Researcher: What chemical problem does this site pose? The target is the ribosomal processing cysteine protease Prp from Thermovirga, possibly one domain of it.

Modeller: The site is a mostly helical, largely greasy surface, with small residues in some places and bulky ones in others, plus scattered charges around it. A binder has to cover the grease, fit the tight spots and pair its own charges sensibly. Everything here, structures and outcomes alike, comes from computation: the changes in binding are forecasts, not measurements.

Researcher: Here is the target sequence: MTNVRIYREGRKIKAIEVEGHSGYDEYGKDIVCSALSTVVQMVELGIREVLKCSGYDVKQDKERGFMGIYLLDSEDCEKAQILLETAAKSLKAIENGYGDYVKVWEVAHND
And here is the starting binder, a minibinder of 93 residues: MSLKEVMEAFKDAIKKLKDMVEDSDDKTAKKAGAYILAFSAMVSNIEEKIEEEDDDDDDDEIDEVLSKFLELLVKVFEEFIDFIDEQNRRSSG

Modelled complex:
Amino acid sequence: MTNVRIYREGRKIKAIEVEGHSGYDEYGKDIVCSALSTVVQMVELGIREVLKCSGYDVKQDKERGFMGIYLLDSEDCEKAQILLETAAKSLKAIENGYGDYVKVWEVAHND
Amino acid sequence: MSLKEVMEAFKDAIKKLKDMVEDSDDKTAKKAGAYILAFSAMVSNIEEKIEEEDDDDDDDEIDEVLSKFLELLVKVFEEFIDFIDEQNRRSSG
């Protein structure tokens, strides 16, 4: 099962993490895991190329099946919330369609 | 292209992918389904944001961000369609 964690401080998303293998398709690549990672990658692309801000970080560990994106400074990337909320809805849509393989968690950032 | 024209083209492309999934074998359907949900939800969220932004002084900036992001999504989606089409040719061969 792949776990998606959406970290919020109040209403603001501070991080999104995708971790683990879904077990959906062992041989031909795990397309569910690929779609989740693609959502995170598209947000990073939007922050970098459209917003032109660098107040974020990305962490990836392929052995763990882990990818995370983190806002480091909310003032520099304030408009990133638009893109992060879009990603959050997409991740939840995947969970709704693939709930046996994906779980989305809403997490308080400061805990 | 205007934001609405890009959105309609993207919706049409998603519909074409859904039709391909319905007519294909299980392996192709499995590869496409999660992406269809992701892209459909992104388009729907962008539509909601555009309709919600009428009262905010920053609406023009937000619309520009969403429009540019949608253009990036179209490029990613076209690459994904090409990937799926290549997988179908391998399965057909």
């Amino acid at each position: 099962m792949t776990n998606v964690r959406i970290y919020r401080e109040g209403r603001k998303i501070k991080a999104i993490e995708v971790e683990g293998h879904s077990g959906y398709d062992e041989y031909g690549k795990d397309i569910v895991c690929s779609a989740l990672s693609t959502v995170v990658q598209m947000v990073e692309l939007g922050i970098r190329e459209v917003l032109k801000c660098s107040g974020y970080d990305v962490k990836q560990d392929k052995e763990r099946g882990f990818m995370g994106i983190y806002l480091l400074d909310s003032e520099d990337c304030e408009k990133a919330q638009i893109l992060l909320e879009t990603a959050a809805k997409s991740l939840k849509a995947i969970e709704n369609g693939y709930g046996d393989y994906v779980k989305v968690w809403e997490v308080a950032h400061n805990d | 292209m205007s934001l609405k024209e890009v959105m309609e083209a993207f919706k049409d492309a998603i519909k074409k992918l859904k039709d391909m999934v319905e007519d294909s074998d299980d392996k192709t359907a499995k590869k496409a389904g999660a992406y269809i949900l992701a892209f459909s939800a992104m388009v729907s969220n962008i539509e909601e944001k555009i309709e919600e932004e009428d009262d905010d002084d920053d609406d023009d900036e937000i619309d520009e961000v969403l429009s540019k992001f949608l253009e990036l999504l179209v490029k990613v989606f076209e690459e994904f369609i090409d990937f799926i089409d290549e997988q179908n040719r391998r399965s057909s061969g």

Modeller: Two binder helices make the interface. In helix 2, Tyr35, Ala38 and Met42 lie against the target's helices, and Ala34 and Leu37 reach its Tyr98. In helix 3, Ile62, Leu66, Phe69, Leu72 and Leu73 cover target residues such as Met42, Leu45, Val50 and Ile82, while Glu61 pairs with the target's Lys79.

Researcher: Take Ile62 to Phe in helix 3. Does that mutation favour or disfavour binding?

Modeller: It is predicted to disfavour binding, so the starting design remains the working design. Phe62 still touches the target's Ile82, as Ile62 does, but the neighbouring Glu61 loses its salt bridge with the target's Lys79. Losing that charge pair may be part of the cost.

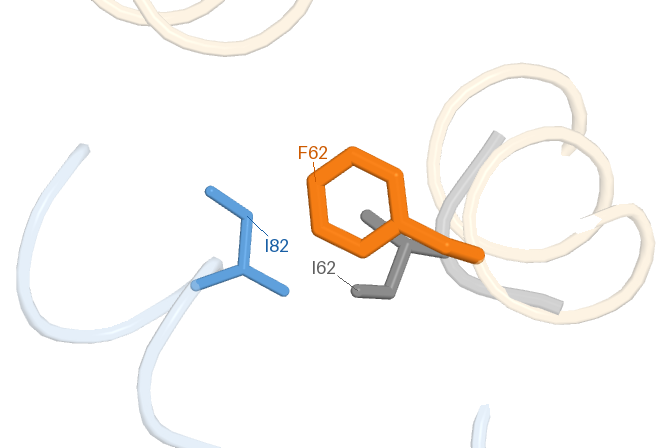
Close-up of Ile62 to Phe, with the old side chain in gray, the new one in orange and the target's Ile82 in blue. Here and below, any dashes link polar atoms that lie close in one sampled model; the text counts only contacts that most of the models share.

Researcher: Would swapping the working design for one with Met42 to Phe, Leu72 to Ile and Leu73 to Ile improve our hit?

Modeller: No, the model expects a setback, and the working design stays. Phe42 keeps all of Met42's contacts, with the target's Val39, Met42, Thr86 and Ser90. Ile73 keeps the target's Met42, but Ile72 holds only Leu45 and loses Val50, and the binder's Leu37 comes off Ala93. The lost packing may matter, though three mutations together can't be told apart.

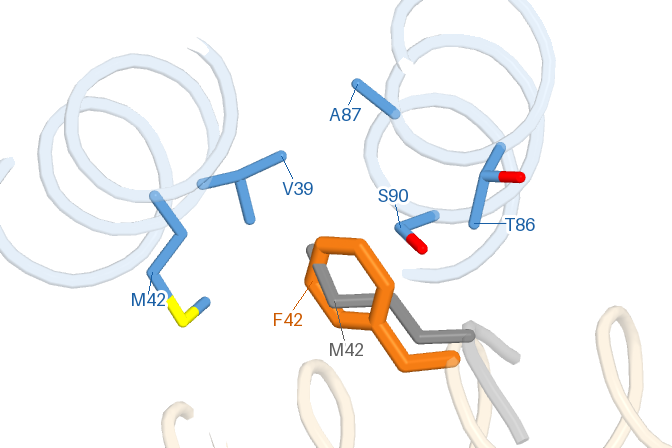
Close-up of Met42 to Phe, with the target's Val39, Met42, Thr86, Ala87 and Ser90.

Researcher: I'd like to ask whether Lys31 to Leu, Phe39 to Met and Phe69 to Asn, made together, are bad news for binding.

Modeller: Yes, very bad news by prediction; the design is not kept. In the working design, Lys31 rests on the target's Ile31, Phe39 on Met42, and Phe69 on Met42, Gly46 and Leu83. With the mutations, the model can't place the binder with any confidence. A polar Asn facing that greasy patch is one plausible reason, but nothing here isolates it.

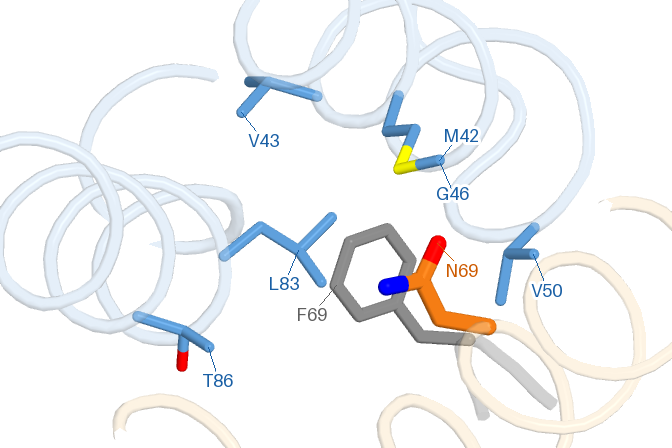
Close-up of Phe69 to Asn, with the target's Met42, Val43, Gly46, Val50, Leu83 and Thr86.

Researcher: Would a design with Ala38 to Leu and Ala41 to Val bind weaker than the working design, or stronger?

Modeller: Much weaker, most likely, so the working design stands. Ala38 makes a backbone hydrogen bond to the target's Ser90 and touches Ile94; Ala41 also sits on Ser90. No reliable docked arrangement survives the change. Both new side chains are larger, so crowding is a fair guess, but the pair leaves open which one matters.

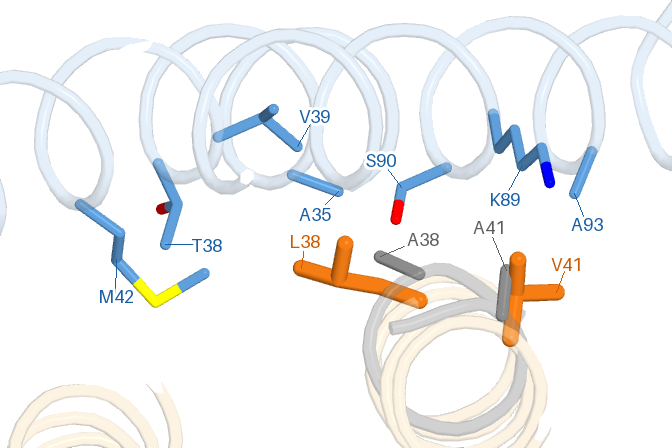
Close-up of Ala38 to Leu and Ala41 to Val, with the target's Ala35, Thr38, Val39, Met42, Lys89, Ser90 and Ala93.

Researcher: Then take Ala38 to Leu alone. Would it be preferred over the working design?

Modeller: No, the working design is predicted to bind far better, and it stays. Leu38 by itself is enough to cost the model its confident placement, and with it Ala38's contacts to the target's Ser90 and Ile94. The extra bulk probably doesn't fit. What Val41 does on its own remains unknown.

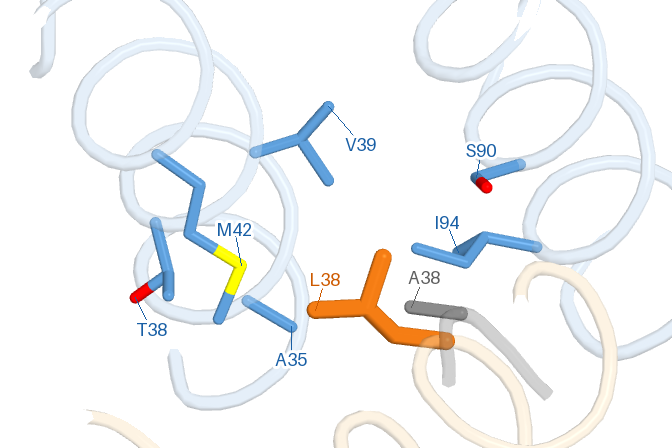
Close-up of Ala38 to Leu, with the target's Ala35, Thr38, Val39, Met42, Ser90 and Ile94.

Researcher: True or false: a design with Ala34 to Gln and Leu72 to Asp binds less tightly than the working design.

Modeller: True, and by a wide margin in the predictions; it is set aside. Ala34 touches the target's Tyr98 and gives it a backbone hydrogen bond, while Leu72 packs against Leu45 and Val50. The variant has no dependable pose. A charged Asp beside those two greasy residues looks unfavourable, but the larger Gln34 could share the blame.

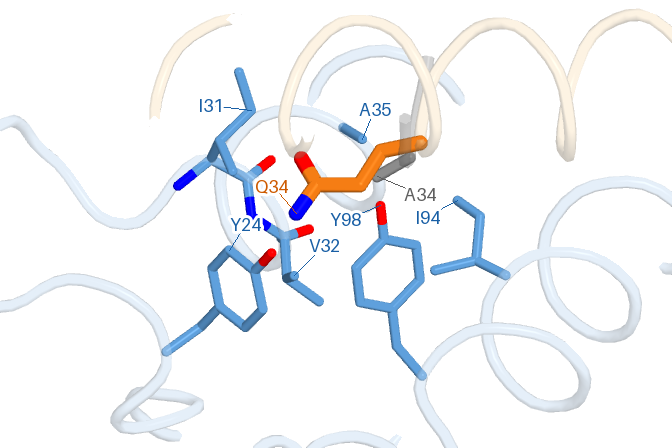
Close-up of Ala34 to Gln, the variant laid onto the earlier pose, with the target's Tyr24, Ile31, Val32, Ala35, Ile94 and Tyr98.

Researcher: Back to position 38: does Ala38 to Arg favour or disfavour binding?

Modeller: It is predicted to disfavour binding strongly, and the working design is unchanged. As with Leu38, the interface can't be modelled with confidence, so the contacts to the target's Ser90 and Ile94 can't be counted on. Leu is greasy and Arg is charged, yet both fail; their shared feature is size, which suggests there is little room here.

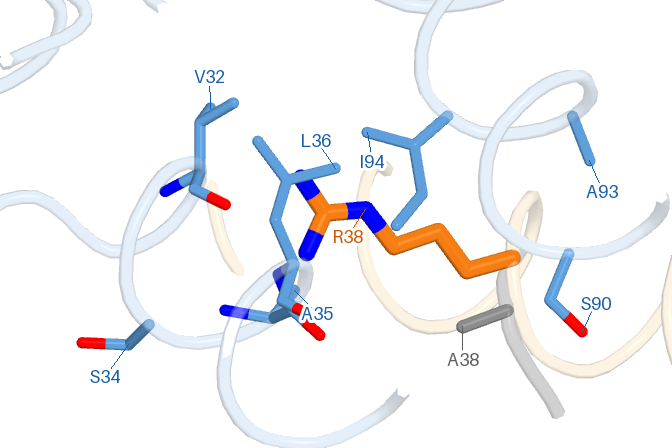
Close-up of Ala38 to Arg, the variant laid onto the earlier pose, with the target's Val32, Ser34, Ala35, Leu36, Ser90, Ala93 and Ile94.

Researcher: Would swapping in Leu37 to Val together with Leu66 to Tyr improve our hit?

Modeller: No, the prediction is a lateral change, and the working design is kept. Val37 still touches the target's Ala93 but trades Tyr98 for Ile94. Tyr66 stays on Ile82, just as Leu66 does. Contacts that are mostly kept or exchanged fit an even result, though two effects could also be cancelling.

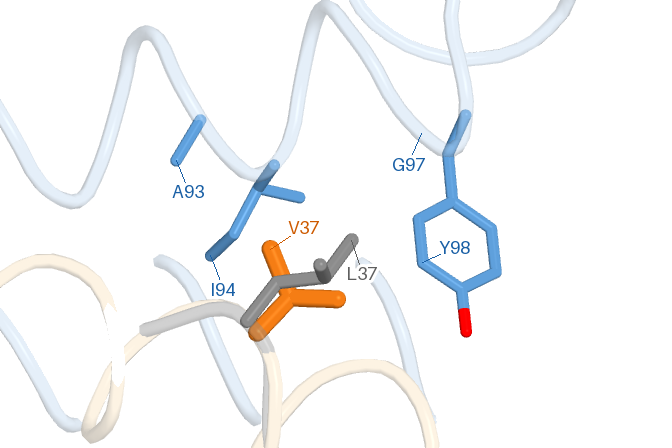
Close-up of Leu37 to Val, with the target's Ala93, Ile94, Gly97 and Tyr98.

Researcher: Is the combination of Lys30 to Tyr, Lys31 to Leu and Ile62 to Leu bad news for the binder?

Modeller: Yes, the model expects a large loss, so the combination is dropped. Lys30 only grazes the target's Ile31 and Tyr98, Lys31 packs on Ile31, and Ile62 on Ile82. Afterwards, no pose can be trusted. Those modest contacts don't explain so large a drop, and the three mutations aren't separated.

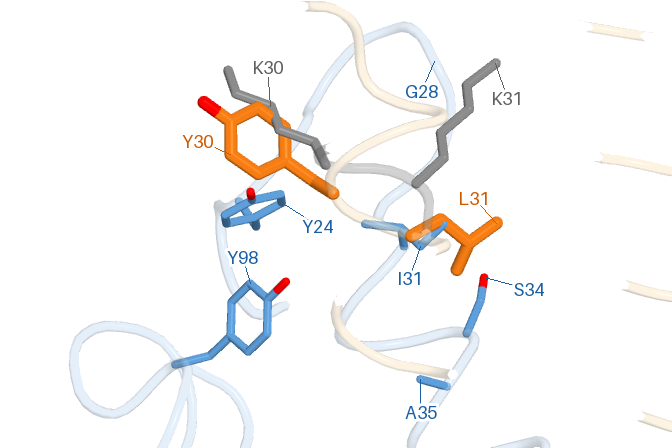
Close-up of Lys30 to Tyr and Lys31 to Leu, the variant laid onto the earlier pose, with the target's Tyr24, Gly28, Ile31, Ser34, Ala35 and Tyr98.

Researcher: Would a design with Ala32 to Val and Met42 to Ile bind weaker, or stronger?

Modeller: Stronger, most likely, and it becomes the working design. Ile42 keeps the target's Val39 and Met42 but gives up Thr86 and Ser90; Val32 has no lasting contact. The binder also shifts: Lys30 now forms a salt bridge with the target's Asp30, while Ala34 trades Tyr98 for Ser34. The new charge pair may help, but credit can't be divided between the two mutations.

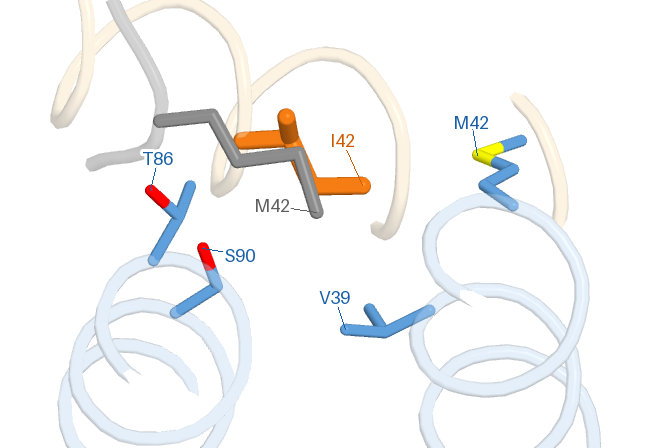
Close-up of Met42 to Ile, with the target's Val39, Met42, Thr86 and Ser90.

Researcher: Would Phe69 to Asp be preferred over this new working design?

Modeller: No, the working design is predicted to bind far better. There, Phe69 covers the target's Met42, Val43, Gly46 and Leu83. Asp69 touches only Ile82, the binder shifts, and Lys30 loses its salt bridge with Asp30. A negative charge is a poor replacement for an aromatic ring on a greasy patch, which likely accounts for much of the loss.

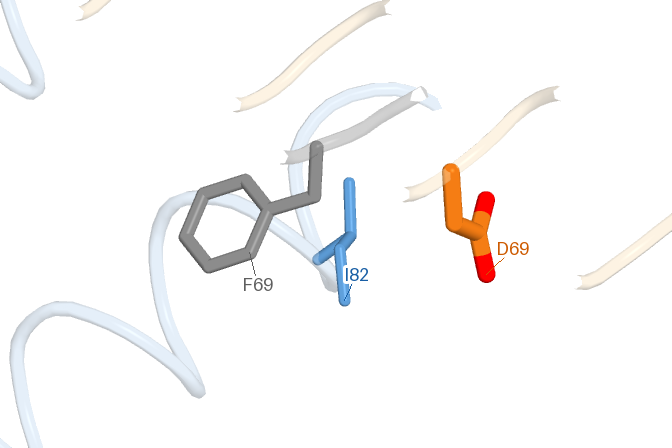
Close-up of Phe69 to Asp, the old binder laid onto the new pose, with the target's Ile82.

Researcher: True or false: Asp26 to Ser, Val65 to Pro and Leu66 to Phe together make the binder hold less tightly.

Modeller: True, and much less tightly according to the model, so the working design remains. Asp26 barely meets the target's Tyr27, but Val65 packs on Leu51, Ile82 and Leu83, and Leu66 on Ile82. The variant yields no convincing complex. Proline tends to disrupt helices, so Pro65 is a reasonable suspect, though not an isolated one.

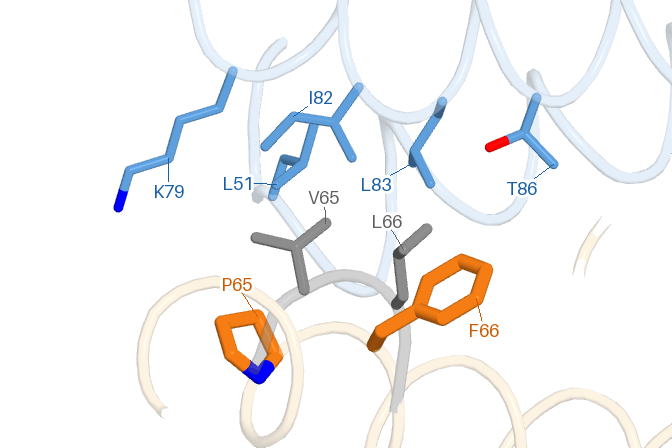
Close-up of Val65 to Pro and Leu66 to Phe, the variant laid onto the earlier pose, with the target's Leu51, Lys79, Ile82, Leu83 and Thr86.

Researcher: Position 42 now holds Ile. Does Ile42 to Leu favour or disfavour binding?

Modeller: It is predicted to favour binding by a large margin, and it is carried forward. Leu42 keeps the target's Val39 and Met42 and adds Ser90, while the binder's Leu72 loses Val50. Leu is as greasy as Ile but differently shaped, and may simply fit better. The contact changes are too small to explain the full gain.

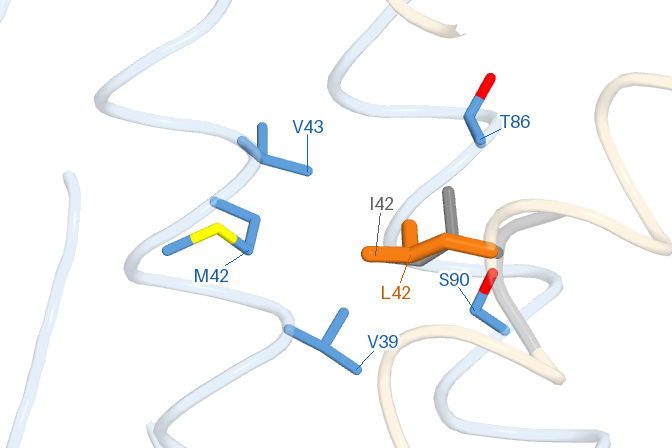
Close-up of Ile42 to Leu, with the target's Val39, Met42, Val43, Thr86 and Ser90.

Researcher: Would swapping in Ala34 to Ser, Ala38 to Gly and Ala41 to Leu improve our hit?

Modeller: No, a setback is predicted, and the working design stays. Ser34 keeps its contacts with the target's Ile31, Ser34 and Ala35. Gly38 merely brushes Ala35 and Val39, where Ala38 packs on Ala35 and Thr38. Leu41 loses the backbone hydrogen bond to Ser90, and Lys30 loses its salt bridge with Asp30. Those lost polar links may contribute, but the mutations come as a set.

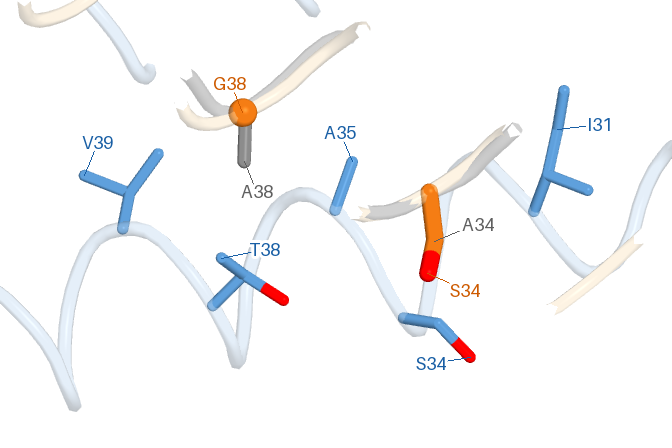
Close-up of Ala34 to Ser and Ala38 to Gly, with the target's Ile31, Ser34, Ala35, Thr38 and Val39.

Researcher: Is Leu66 to Lys bad news for binding?

Modeller: Yes, very bad news in the predictions, and it is rejected. Leu66 packs on the target's Ile82; with Lys66 the model no longer finds a pose it can stand behind. Here the mutation is alone, so the loss belongs to it. A positive charge is probably unwelcome against a greasy isoleucine.

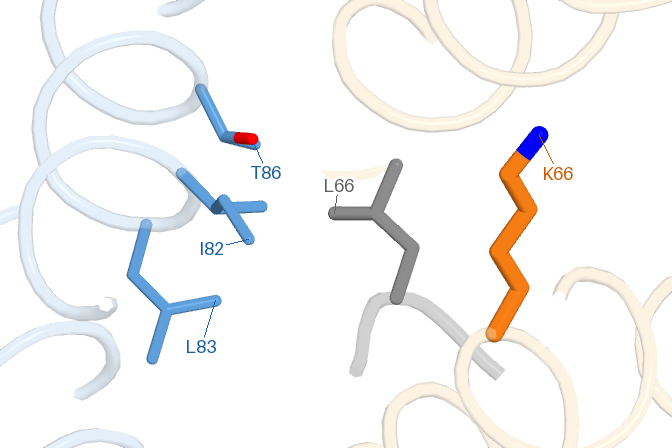
Close-up of Leu66 to Lys, the variant laid onto the earlier pose, with the target's Ile82, Leu83 and Thr86.

Researcher: Would a design with Gly33 to Leu, Leu42 to Lys and Phe69 to Ser bind weaker, or stronger?

Modeller: Far weaker, most likely; the working design holds its place. Gly33 only skims the target's Ile31, but Leu42 packs on Val39, Met42 and Ser90, and Phe69 on Met42, Val43, Gly46 and Leu83. The model offers no credible interface for the variant. Replacing two greasy anchors with polar side chains is a likely cause, although the shares are unknown.

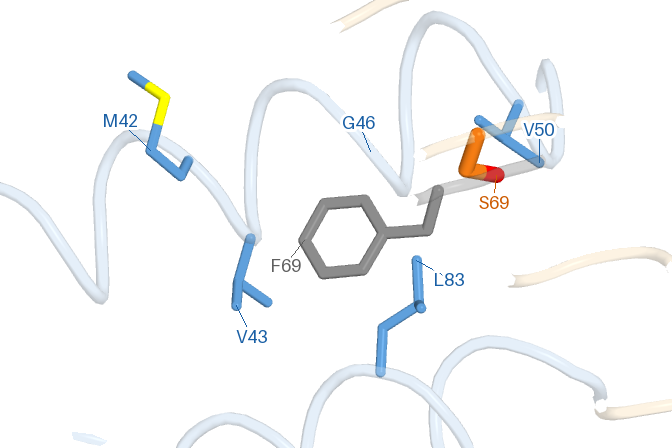
Close-up of Phe69 to Ser, the variant laid onto the earlier pose, with the target's Met42, Val43, Gly46, Val50 and Leu83.

Researcher: Would Leu37 to Ile, Lys68 to Asp and Ile84 to Val, taken together, be preferred over the working design?

Modeller: Yes, the trio is predicted to bind better, and it becomes the working design. Ile37 keeps the target's Ala35, Ile94 and Tyr98 but drops Val32. Asp68 still rests on Val50, as Lys68 does, and position 84 has no steady contact before or after. Leu72 regains Val50. These contacts don't clearly explain the gain, or say which mutation earns it.

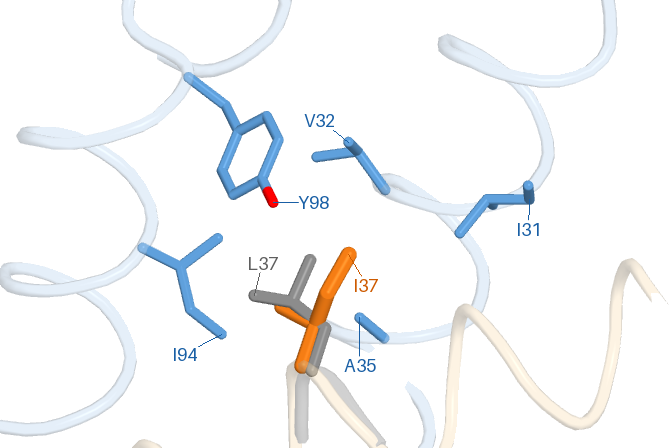
Close-up of Leu37 to Ile, with the target's Ile31, Val32, Ala35, Ile94 and Tyr98.

Researcher: True or false: Leu73 to Pro binds less tightly than the working design.

Modeller: True, and the predicted drop is large, so it goes no further. Leu73 sits in helix 3 against the target's Met42. With Pro73, the binder's placement becomes uncertain. Since proline fits poorly within a helix, the damage may reach well beyond this one contact.

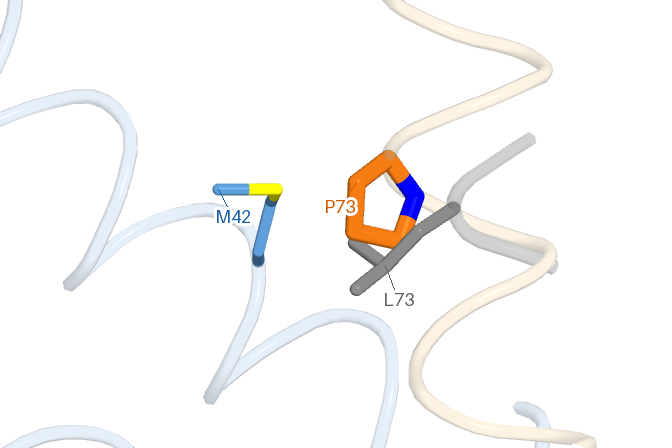
Close-up of Leu73 to Pro, with the target's Met42.

Researcher: And Leu72 to Asn: does it favour or disfavour binding?

Modeller: It is predicted to disfavour binding strongly, and the working design is retained. Asn72 keeps the target's Val50 but loses Leu45, and Glu61 loses both its packing and its salt bridge with Lys79. The binder's Val76 picks up Met42, which evidently doesn't compensate. A polar side chain is likely a poor match for this greasy spot.

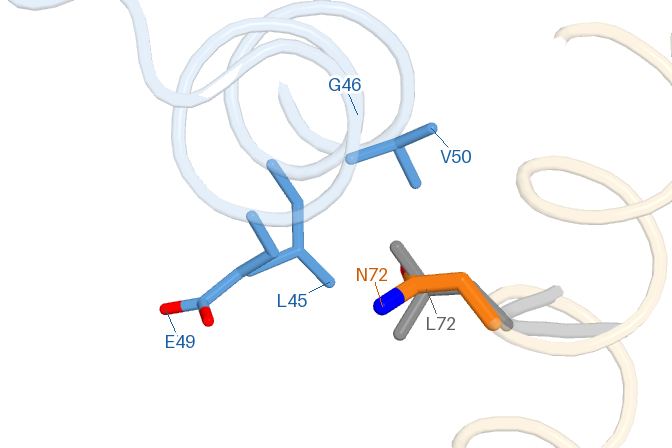
Close-up of Leu72 to Asn, with the target's Leu45, Gly46, Glu49 and Val50.

Researcher: So which design stands at the end?

Modeller: The one carrying Val32, Ile37, Leu42, Asp68 and Val84, predicted to bind far better than the starting design. Its sequence is: MSLKEVMEAFKDAIKKLKDMVEDSDDKTAKKVGAYIIAFSALVSNIEEKIEEEDDDDDDDEIDEVLSDFLELLVKVFEEFIDFVDEQNRRSSG

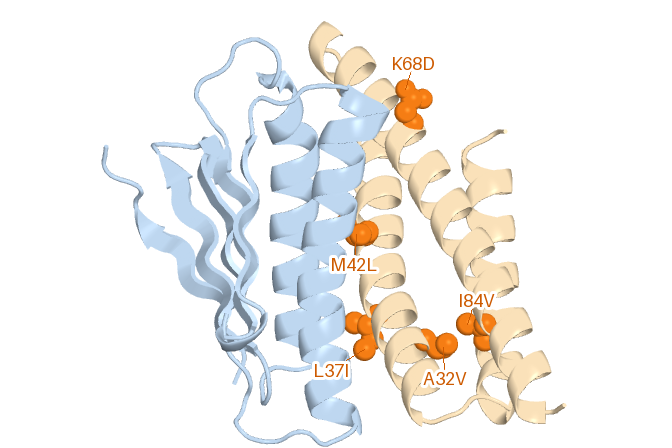
The whole final complex, with the target in pale blue, the binder in pale orange and the side chains that differ from the start as orange spheres.

Researcher: What does this target want from a binder?

Modeller: The predictions favour a greasy face on helix 3. Phe69 belongs over the target's Met42, Val43, Gly46 and Leu83: Asp fails there alone, and Asn and Ser fail in combinations. Leu72 suits Leu45 and Val50, and Asn in its place is costly. At position 66, facing Ile82, Leu works and Lys does not; Tyr appears tolerable, though only tested alongside Val37. Ile62 is preferred to Phe against that same Ile82.

On helix 2, position 42 wants a greasy side chain, and Leu clearly beats Ile against Val39 and Met42. Position 38 wants to stay small: Leu and Arg each fail alone, while Gly appears only in a weaker combination. Ile at position 37 belongs to a favourable set, but its own share is unknown.

Keeping Glu61 near the target's Lys79 and Lys30 near Asp30 also looks sensible, since several weaker variants lose one of these pairs, though no mutation tests either pair by itself. What to avoid is charge or polarity in the greasy patches, bulk at position 38, and proline within helix 3, where Pro73 fails alone. Whether the final design truly binds is still an open question.